Interface mutations in a minibinder against a Bacillota flavodoxin domain-containing protein

The starting design was an 88-residue minibinder that laid two helices against its target, a flavodoxin domain-containing protein from Bacillota. All structures here were modeled, and every effect on binding is a prediction rather than a measurement.

Target sequence: MSRVIIYKSKTGHTERYARMLSKELNIPCYSYNDAKVSENDEIIFLSYIYAYKIMGLSKILKRYKVKVIIAVGALAYSKDYLNTLKDANNIKLPFFYLRGGIDYSKLNFFFRKFLPVIGKGIAKDDKELLNLFKNGGDFVTKDNLNEVLNYLK

Starting binder: NLEEIIEELKMMEDAFFELEIFLDMLRIYLKRKLKRNGGNDDGNEYLKMLLKIIKKNNDHMVKMMEILDDLIDELKEEEEEEERRRRR

Predicted starting complex, target first:
């Protein structure tokens, strides 16, 4: 029995965290779609958030022995947000949240041009959101893994 | 063919992902506006109605994304099976 990382990533932020974690723990990581993993392996699962759902979570829990769930999203961490995610996904395992980002350059041409403009308009009177919605952001950093690494070591 | 169908389904996933970014922006803004208003203002009932509509749309979009993921996975497995048969 061995520990393996499986990640499901849409815009690359989750994959970057998975690869950092793989390097720090010296264990293999695989994309969700290409995973060649034994059902007896212990799984650390990382995935992106869509609305409040952790994508792919239901299927991975049915198929493998998942030990830790890590959700990656664009919003700054808060205890209320973490609890909302736990409830929406019926989380009963160790659970961590990592801040990823919004990368407008990876979107369809029309959304890439219009979402920053719309986001600026929506958030113009909310300074905490304005920069994120106007410009996007990349918040992936190794320091965000400290709590996860302390738990897994 | 299976390859073309899989590609079309992936394009649909991309469109739903991008649409959710917009709905999420709006939902976050409305929730913060509702908190700033204190909860008892007459305008707050309108904001609560908009949040309910956004939630219903998000729930439908999540279900559609789950269906698309499942279908893409099934078709990829079928494509891999066909390729194994042709090699043997």

Helix 1 supplied most of the interface. Its Phe17 sat among target Lys10, Thr11, Tyr48, Tyr50 and Leu107, while binder Ile21, Phe22, Met25 and Ile28 covered a hydrophobic surface that included target Leu115, Ile118, Ile122 and Phe133. Helix 2 lay across the target's Tyr50 loop and formed salt bridges with target Lys8 and Lys59. Each mutant was built on, and compared with, the best binder so far, called the template.

Asp14→Ile + Arg36→Lys left predicted affinity about the same, and the starting design remained the template. Salt bridges from Asp14 to target Lys10 and from Arg36 to target Asp126 disappeared, while Ile14 met target Leu107 and binder Phe22 reached target Phe111 and Phe114. Either the bridges contributed little or the new nonpolar contacts may have made up for them.

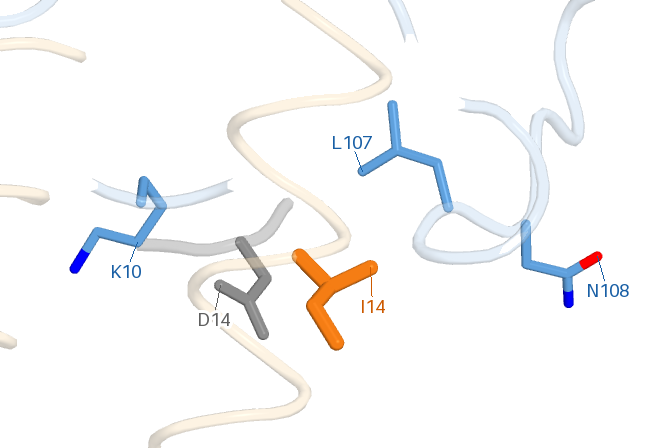
Asp14→Ile beside target Lys10, Leu107 and Asn108, with the old side chain in gray, the new one in orange and target residues in blue. These views use one predicted model apiece and draw its polar contacts as dashes; the discussion ignores those that don't recur across predictions.

Glu13→Asp + Glu66→Asp scored below the template. Glu13 had only grazed target Lys10, and Glu66 had no lasting partner on the target. The mutant could not be placed reliably, so the contacts did not explain why shortening two acidic side chains mattered.

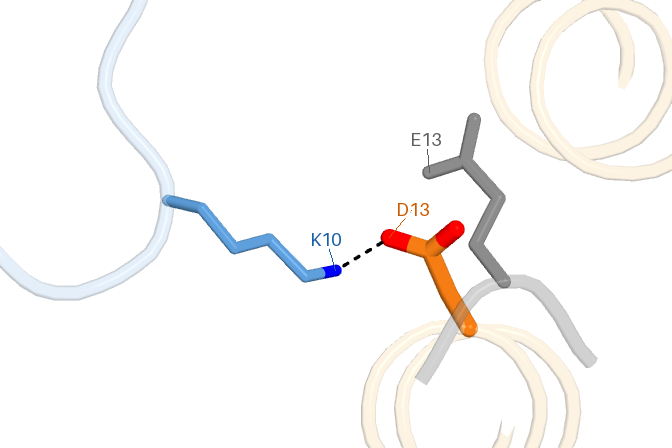
Glu13→Asp near target Lys10.

Glu18→Ile + Arg32→Ser decreased predicted affinity. Glu18 had hydrogen-bonded to the backbone of target Asn108, whereas Ile18 offered only nonpolar contact with target Leu107, Phe111 and Leu115. Arg32 had formed salt bridges with target Asp126 and Glu128, which the short, neutral serine could not replace. The binder also shifted, and either polar loss could have contributed.

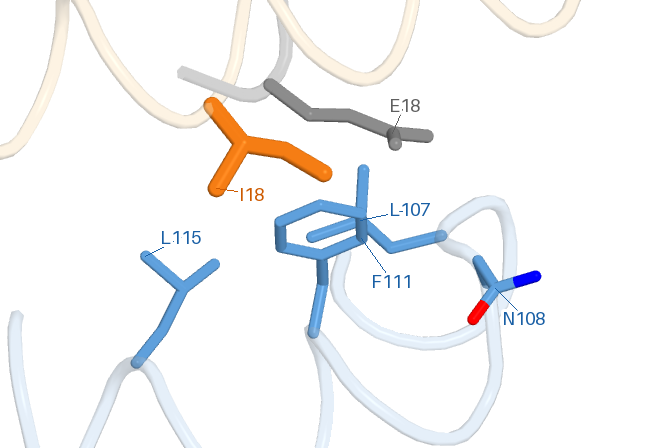
Glu18→Ile with target Leu107, Asn108, Phe111 and Leu115.

Phe17→Asp + Glu66→Phe scored far below the template, and no dependable binding arrangement emerged. Phe17 had touched target Tyr48, Tyr50 and Leu107, while Glu66 had been unengaged. Putting a small charged group in place of a well-packed ring was the likelier cause, although neither mutation was tested alone.

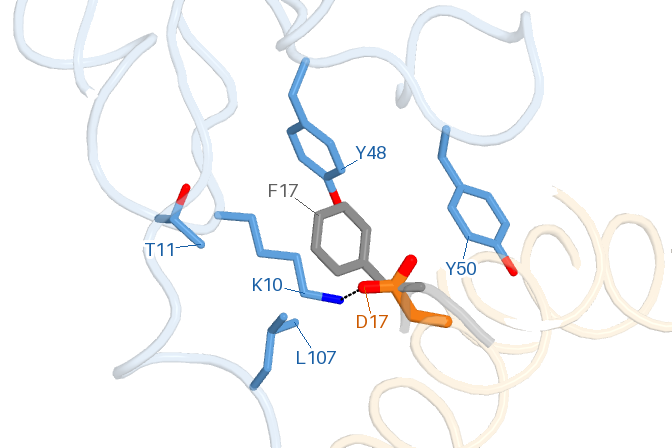
Phe17→Asp with target Lys10, Thr11, Tyr48, Tyr50 and Leu107.

With Glu13→Asn + Asp14→Tyr, predicted affinity was much lower. The pair removed both negative charges near target Lys10, including the salt bridge from Asp14, and the binder's placement became uncertain. Since isoleucine had been tolerated at position 14, that bridge alone seemed an insufficient explanation. The bulk of tyrosine or the change at position 13 may have mattered more.

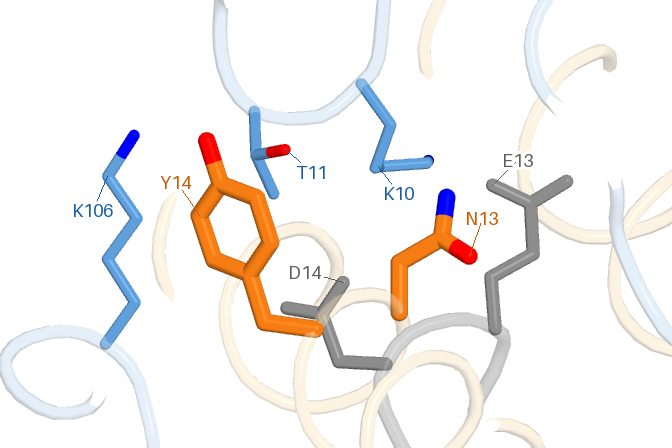
Glu13→Asn + Asp14→Tyr near target Lys10, Thr11 and Lys106.

Asn58→Phe + Asp73→Tyr increased predicted affinity, and this mutant became the template. Asn58 had touched target Ala51, and Phe58 extended that contact to target Tyr52, plausibly covering more of the loop with its ring. Tyr73 gave up a salt bridge with target Lys59 and only brushed target Asn33. Bridges from binder Arg32 to target Glu128 and from binder Arg36 to target Asp126 also lapsed. The contacts pointed toward Phe58, but its share was not isolated.

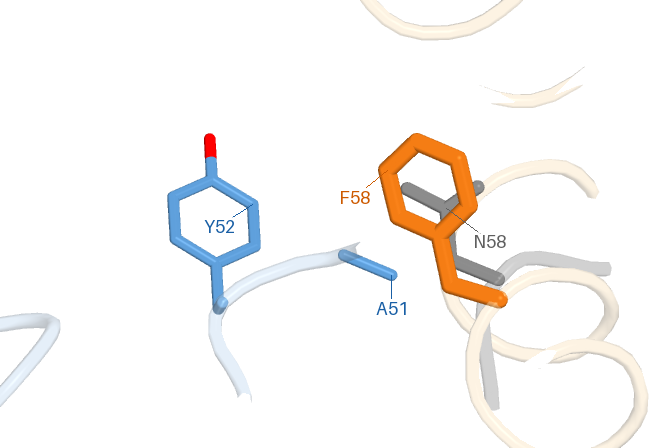
Asn58→Phe beside target Ala51 and Tyr52.

Glu18→Ile + Met25→Ala was predicted to destabilize the complex. Ile18 again lost the hydrogen bond to target Asn108. Met25 had stretched across target Leu115, Gly119 and Phe133, whereas alanine reached only target Ile122. The binder moved, and its Phe17 and Ile28 lost some of their partners, suggesting a less complete fit to the hydrophobic surface.

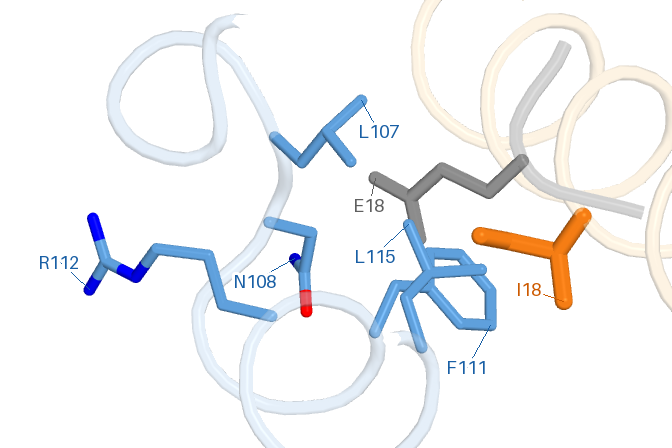
Glu18→Ile with target Leu107, Asn108, Phe111, Arg112 and Leu115.

Ala15→Glu + Ile21→Leu gave lower predicted affinity. Position 15 went from no stable contact to a glancing one with target Asn108. Leu21 met target Leu107 and Phe111 in place of Leu115, which Ile21 had touched. The different branching may have suited the site less well, but the contacts offered no clear cause.

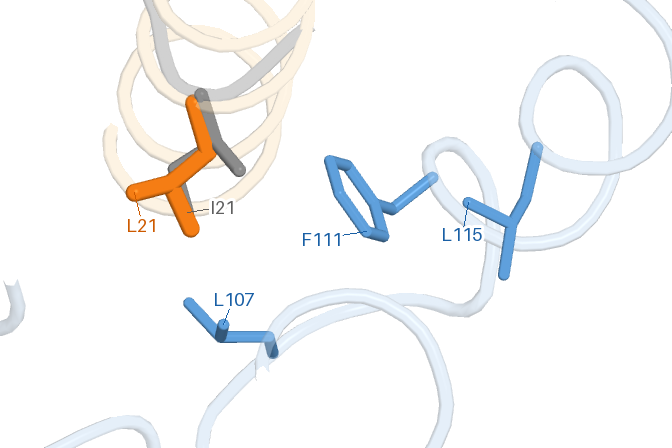
Ile21→Leu among target Leu107, Phe111 and Leu115.

Ala15→Lys + Arg32→Ile scored below the template. Like alanine, Lys15 found no regular partner. Ile32 leaned on target Ile122 and lacked the arginine's salt bridge with target Asp126. Together with the earlier serine mutant, this suggested that a positive charge at position 32 suited the acidic edge of the site.

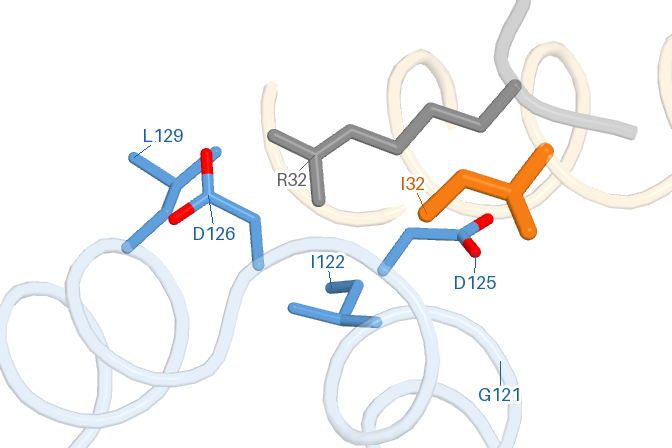
Arg32→Ile near target Ile122, Asp125, Asp126 and Leu129.

Phe16→Leu + Glu18→Asn scored about level with the template and was not carried forward. Leu16 preserved the backbone hydrogen bond to target Tyr50, which apparently did not need an aromatic side chain. Asn18 bonded to the backbone of target Lys106 instead of Asn108 and stayed against target Leu107 and Phe111, so one polar link to this loop may have substituted for another.

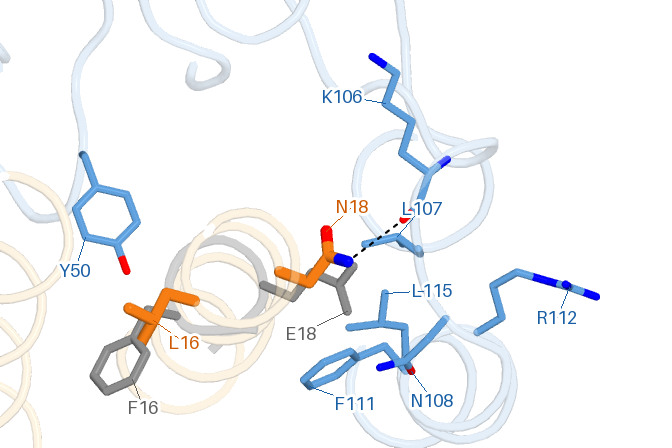
Phe16→Leu + Glu18→Asn with target Tyr50, Lys106, Leu107, Asn108 and Phe111.

Arg27→Trp + Met61→Val sharply decreased predicted affinity. Arg27 had lain against target Tyr52 and hydrogen-bonded to it, and tryptophan did neither. The shorter Val61 scarcely reached target Tyr50, where methionine had rested, and binder Phe58 lost its contact with target Tyr52. Both mutations probably loosened the modeled hold on this aromatic loop.

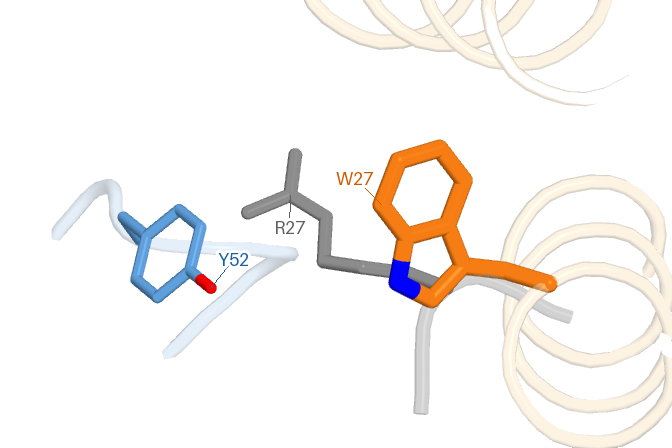
Arg27→Trp beside target Tyr52.

Glu20→Tyr + Ile21→Trp was predicted to destabilize the complex strongly. Tyr20 stayed against target Tyr50 and Ala51 but lacked the glutamate's hydrogen bond to the Ala51 backbone. Trp21 contacted target Ala74 and Ile102 instead of Leu115. Binder Arg27 and Ile28 lost packing against target Tyr52 and Phe133, respectively, as though the large rings had disturbed the seating of the helix.

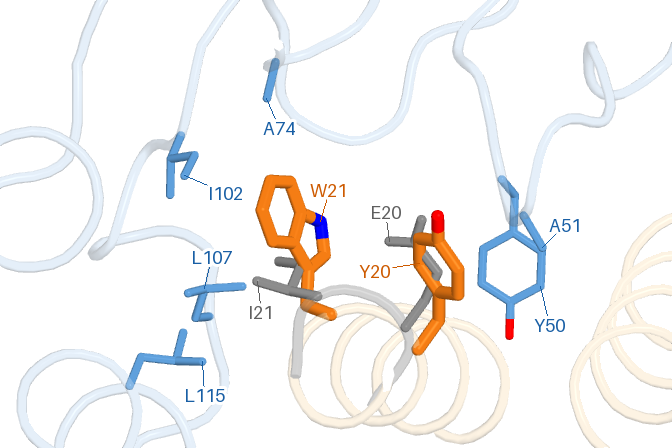
Glu20→Tyr + Ile21→Trp with target Tyr50, Ala51, Ala74, Ile102 and Leu115.

Phe17→Asp + Glu18→Asp scored far below the template. The mutations removed the ring next to target Tyr48 and Tyr50 and shortened the side chain that had reached target Asn108, and the complex could not be modeled with confidence. Both mutants carrying Asp17 fared this way, which suggested that the site disfavored a small acidic residue.

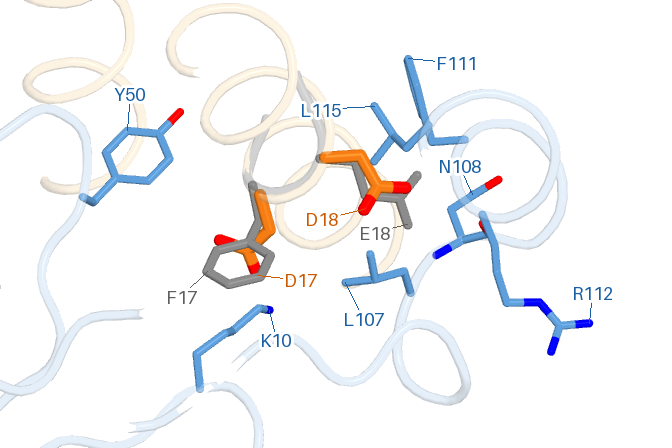
Phe17→Asp + Glu18→Asp, laid onto the template's pose, with target Lys10, Tyr50, Leu107, Asn108 and Phe111.

For Glu20→Gln + Arg32→Met, predicted affinity was lower. Gln20 remained beside target Tyr50 and Ala51 without the backbone hydrogen bond, and Met32 traded the salt bridge with target Asp126 for contact with target Ile122. Binder Arg27 also lost its hydrogen bond to target Tyr52. Roughly preserving side-chain length seemed insufficient once the charges were gone.

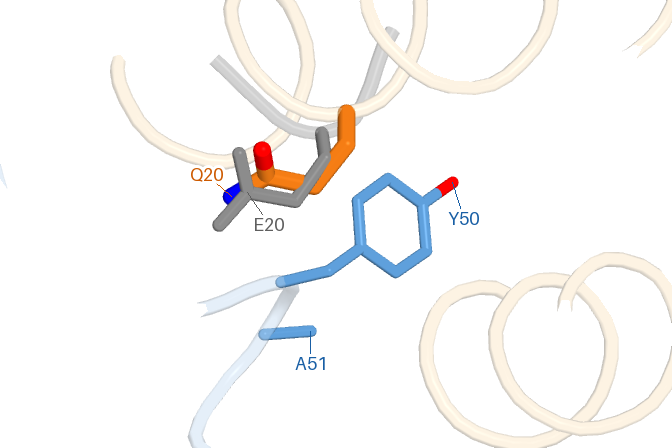
Glu20→Gln beside target Tyr50 and Ala51.

Phe16→Leu + Met65→Tyr was predicted to stabilize the complex and became the template. Met65 had touched only target Tyr50, while Tyr65 also lay against target Tyr48 and Met55 and hydrogen-bonded to Tyr48. Leu16 kept the backbone bond to target Tyr50, and binder Tyr29 gained a hydrogen bond to target Asp125. Because Leu16 had earlier appeared in a neutral pair, the ring and hydroxyl of Tyr65 were the likelier contributors, though this remained an inference.

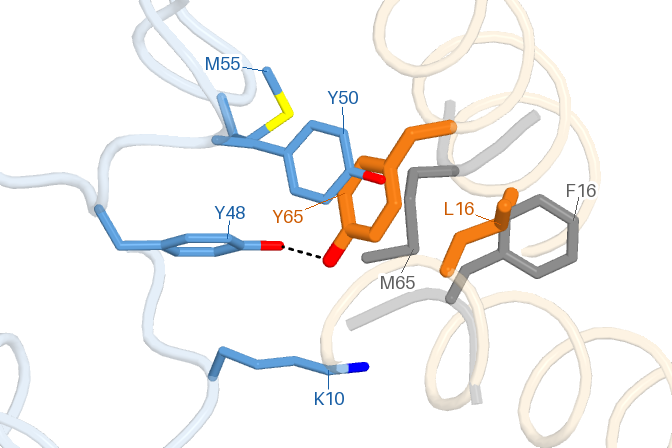
Phe16→Leu + Met65→Tyr with target Lys10, Tyr48, Tyr50 and Met55.

Glu18→Ile + Asp24→Val greatly increased predicted affinity, and both mutations were kept. Asp24 had hardly reached target Leu75, whereas Val24 settled against target Tyr52. Ile18 left the target's Asn108 loop and rested on its Phe111 and Ile118. The binder shifted, and its Asp14 abandoned target Lys10 to take over the backbone hydrogen bond to target Asn108. Ile18 had appeared in two lower-scoring mutants, so its value probably depended on context. Removing the charge at position 24 may have let the more hydrophobic helix face find a better fit.

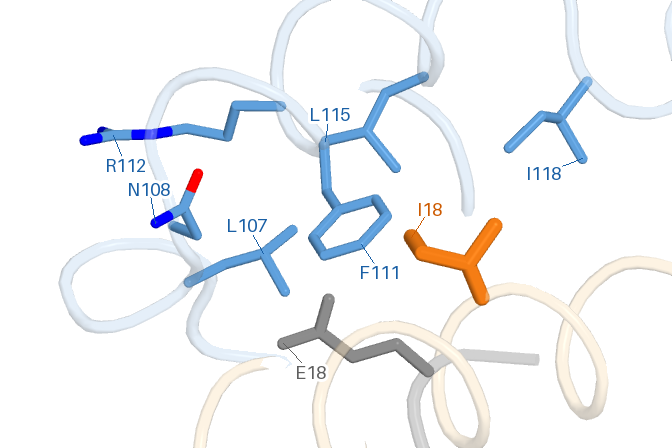
Glu18→Ile among target Leu107, Asn108, Phe111, Leu115 and Ile118.

This mutant was the best design overall, with a confidently modeled interface and much higher predicted affinity than the start. It carried Phe16→Leu + Glu18→Ile + Asp24→Val + Asn58→Phe + Met65→Tyr + Asp73→Tyr.

Final binder: NLEEIIEELKMMEDALFILEIFLVMLRIYLKRKLKRNGGNDDGNEYLKMLLKIIKKNFDHMVKMYEILDDLIYELKEEEEEEERRRRR

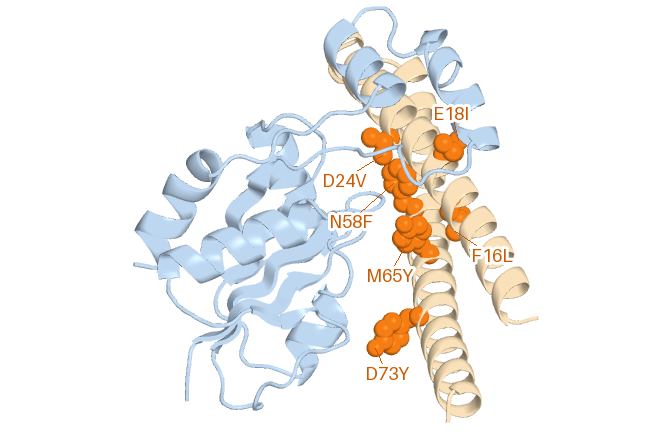
The whole final complex, with the target in pale blue, the binder in pale orange and the side chains that differ from the start as orange spheres.

The predictions favored a binder that enclosed target Tyr48, Tyr50 and Tyr52 from both helices, using aromatic residues at binder positions 58 and 65, a long methionine at 61, valine at 24 and arginine at 27. Along helix 1 they favored a continuous hydrophobic face, with Phe17, Ile21, Phe22, Met25 and Ile28, joined by Ile18 when Val24 accompanied it. The favored polar residues had specific partners: binder Glu20 with the backbone of target Ala51, binder Arg32 with target Asp126, and a side chain at 14 or 18 with the backbone around target Asn108. Although mutations were always paired, the predictions argued against aspartate at 17, large rings at 20, 21 and 27, smaller side chains at 25 and 61, replacement of Glu13, and loss of charge at 20 and 32.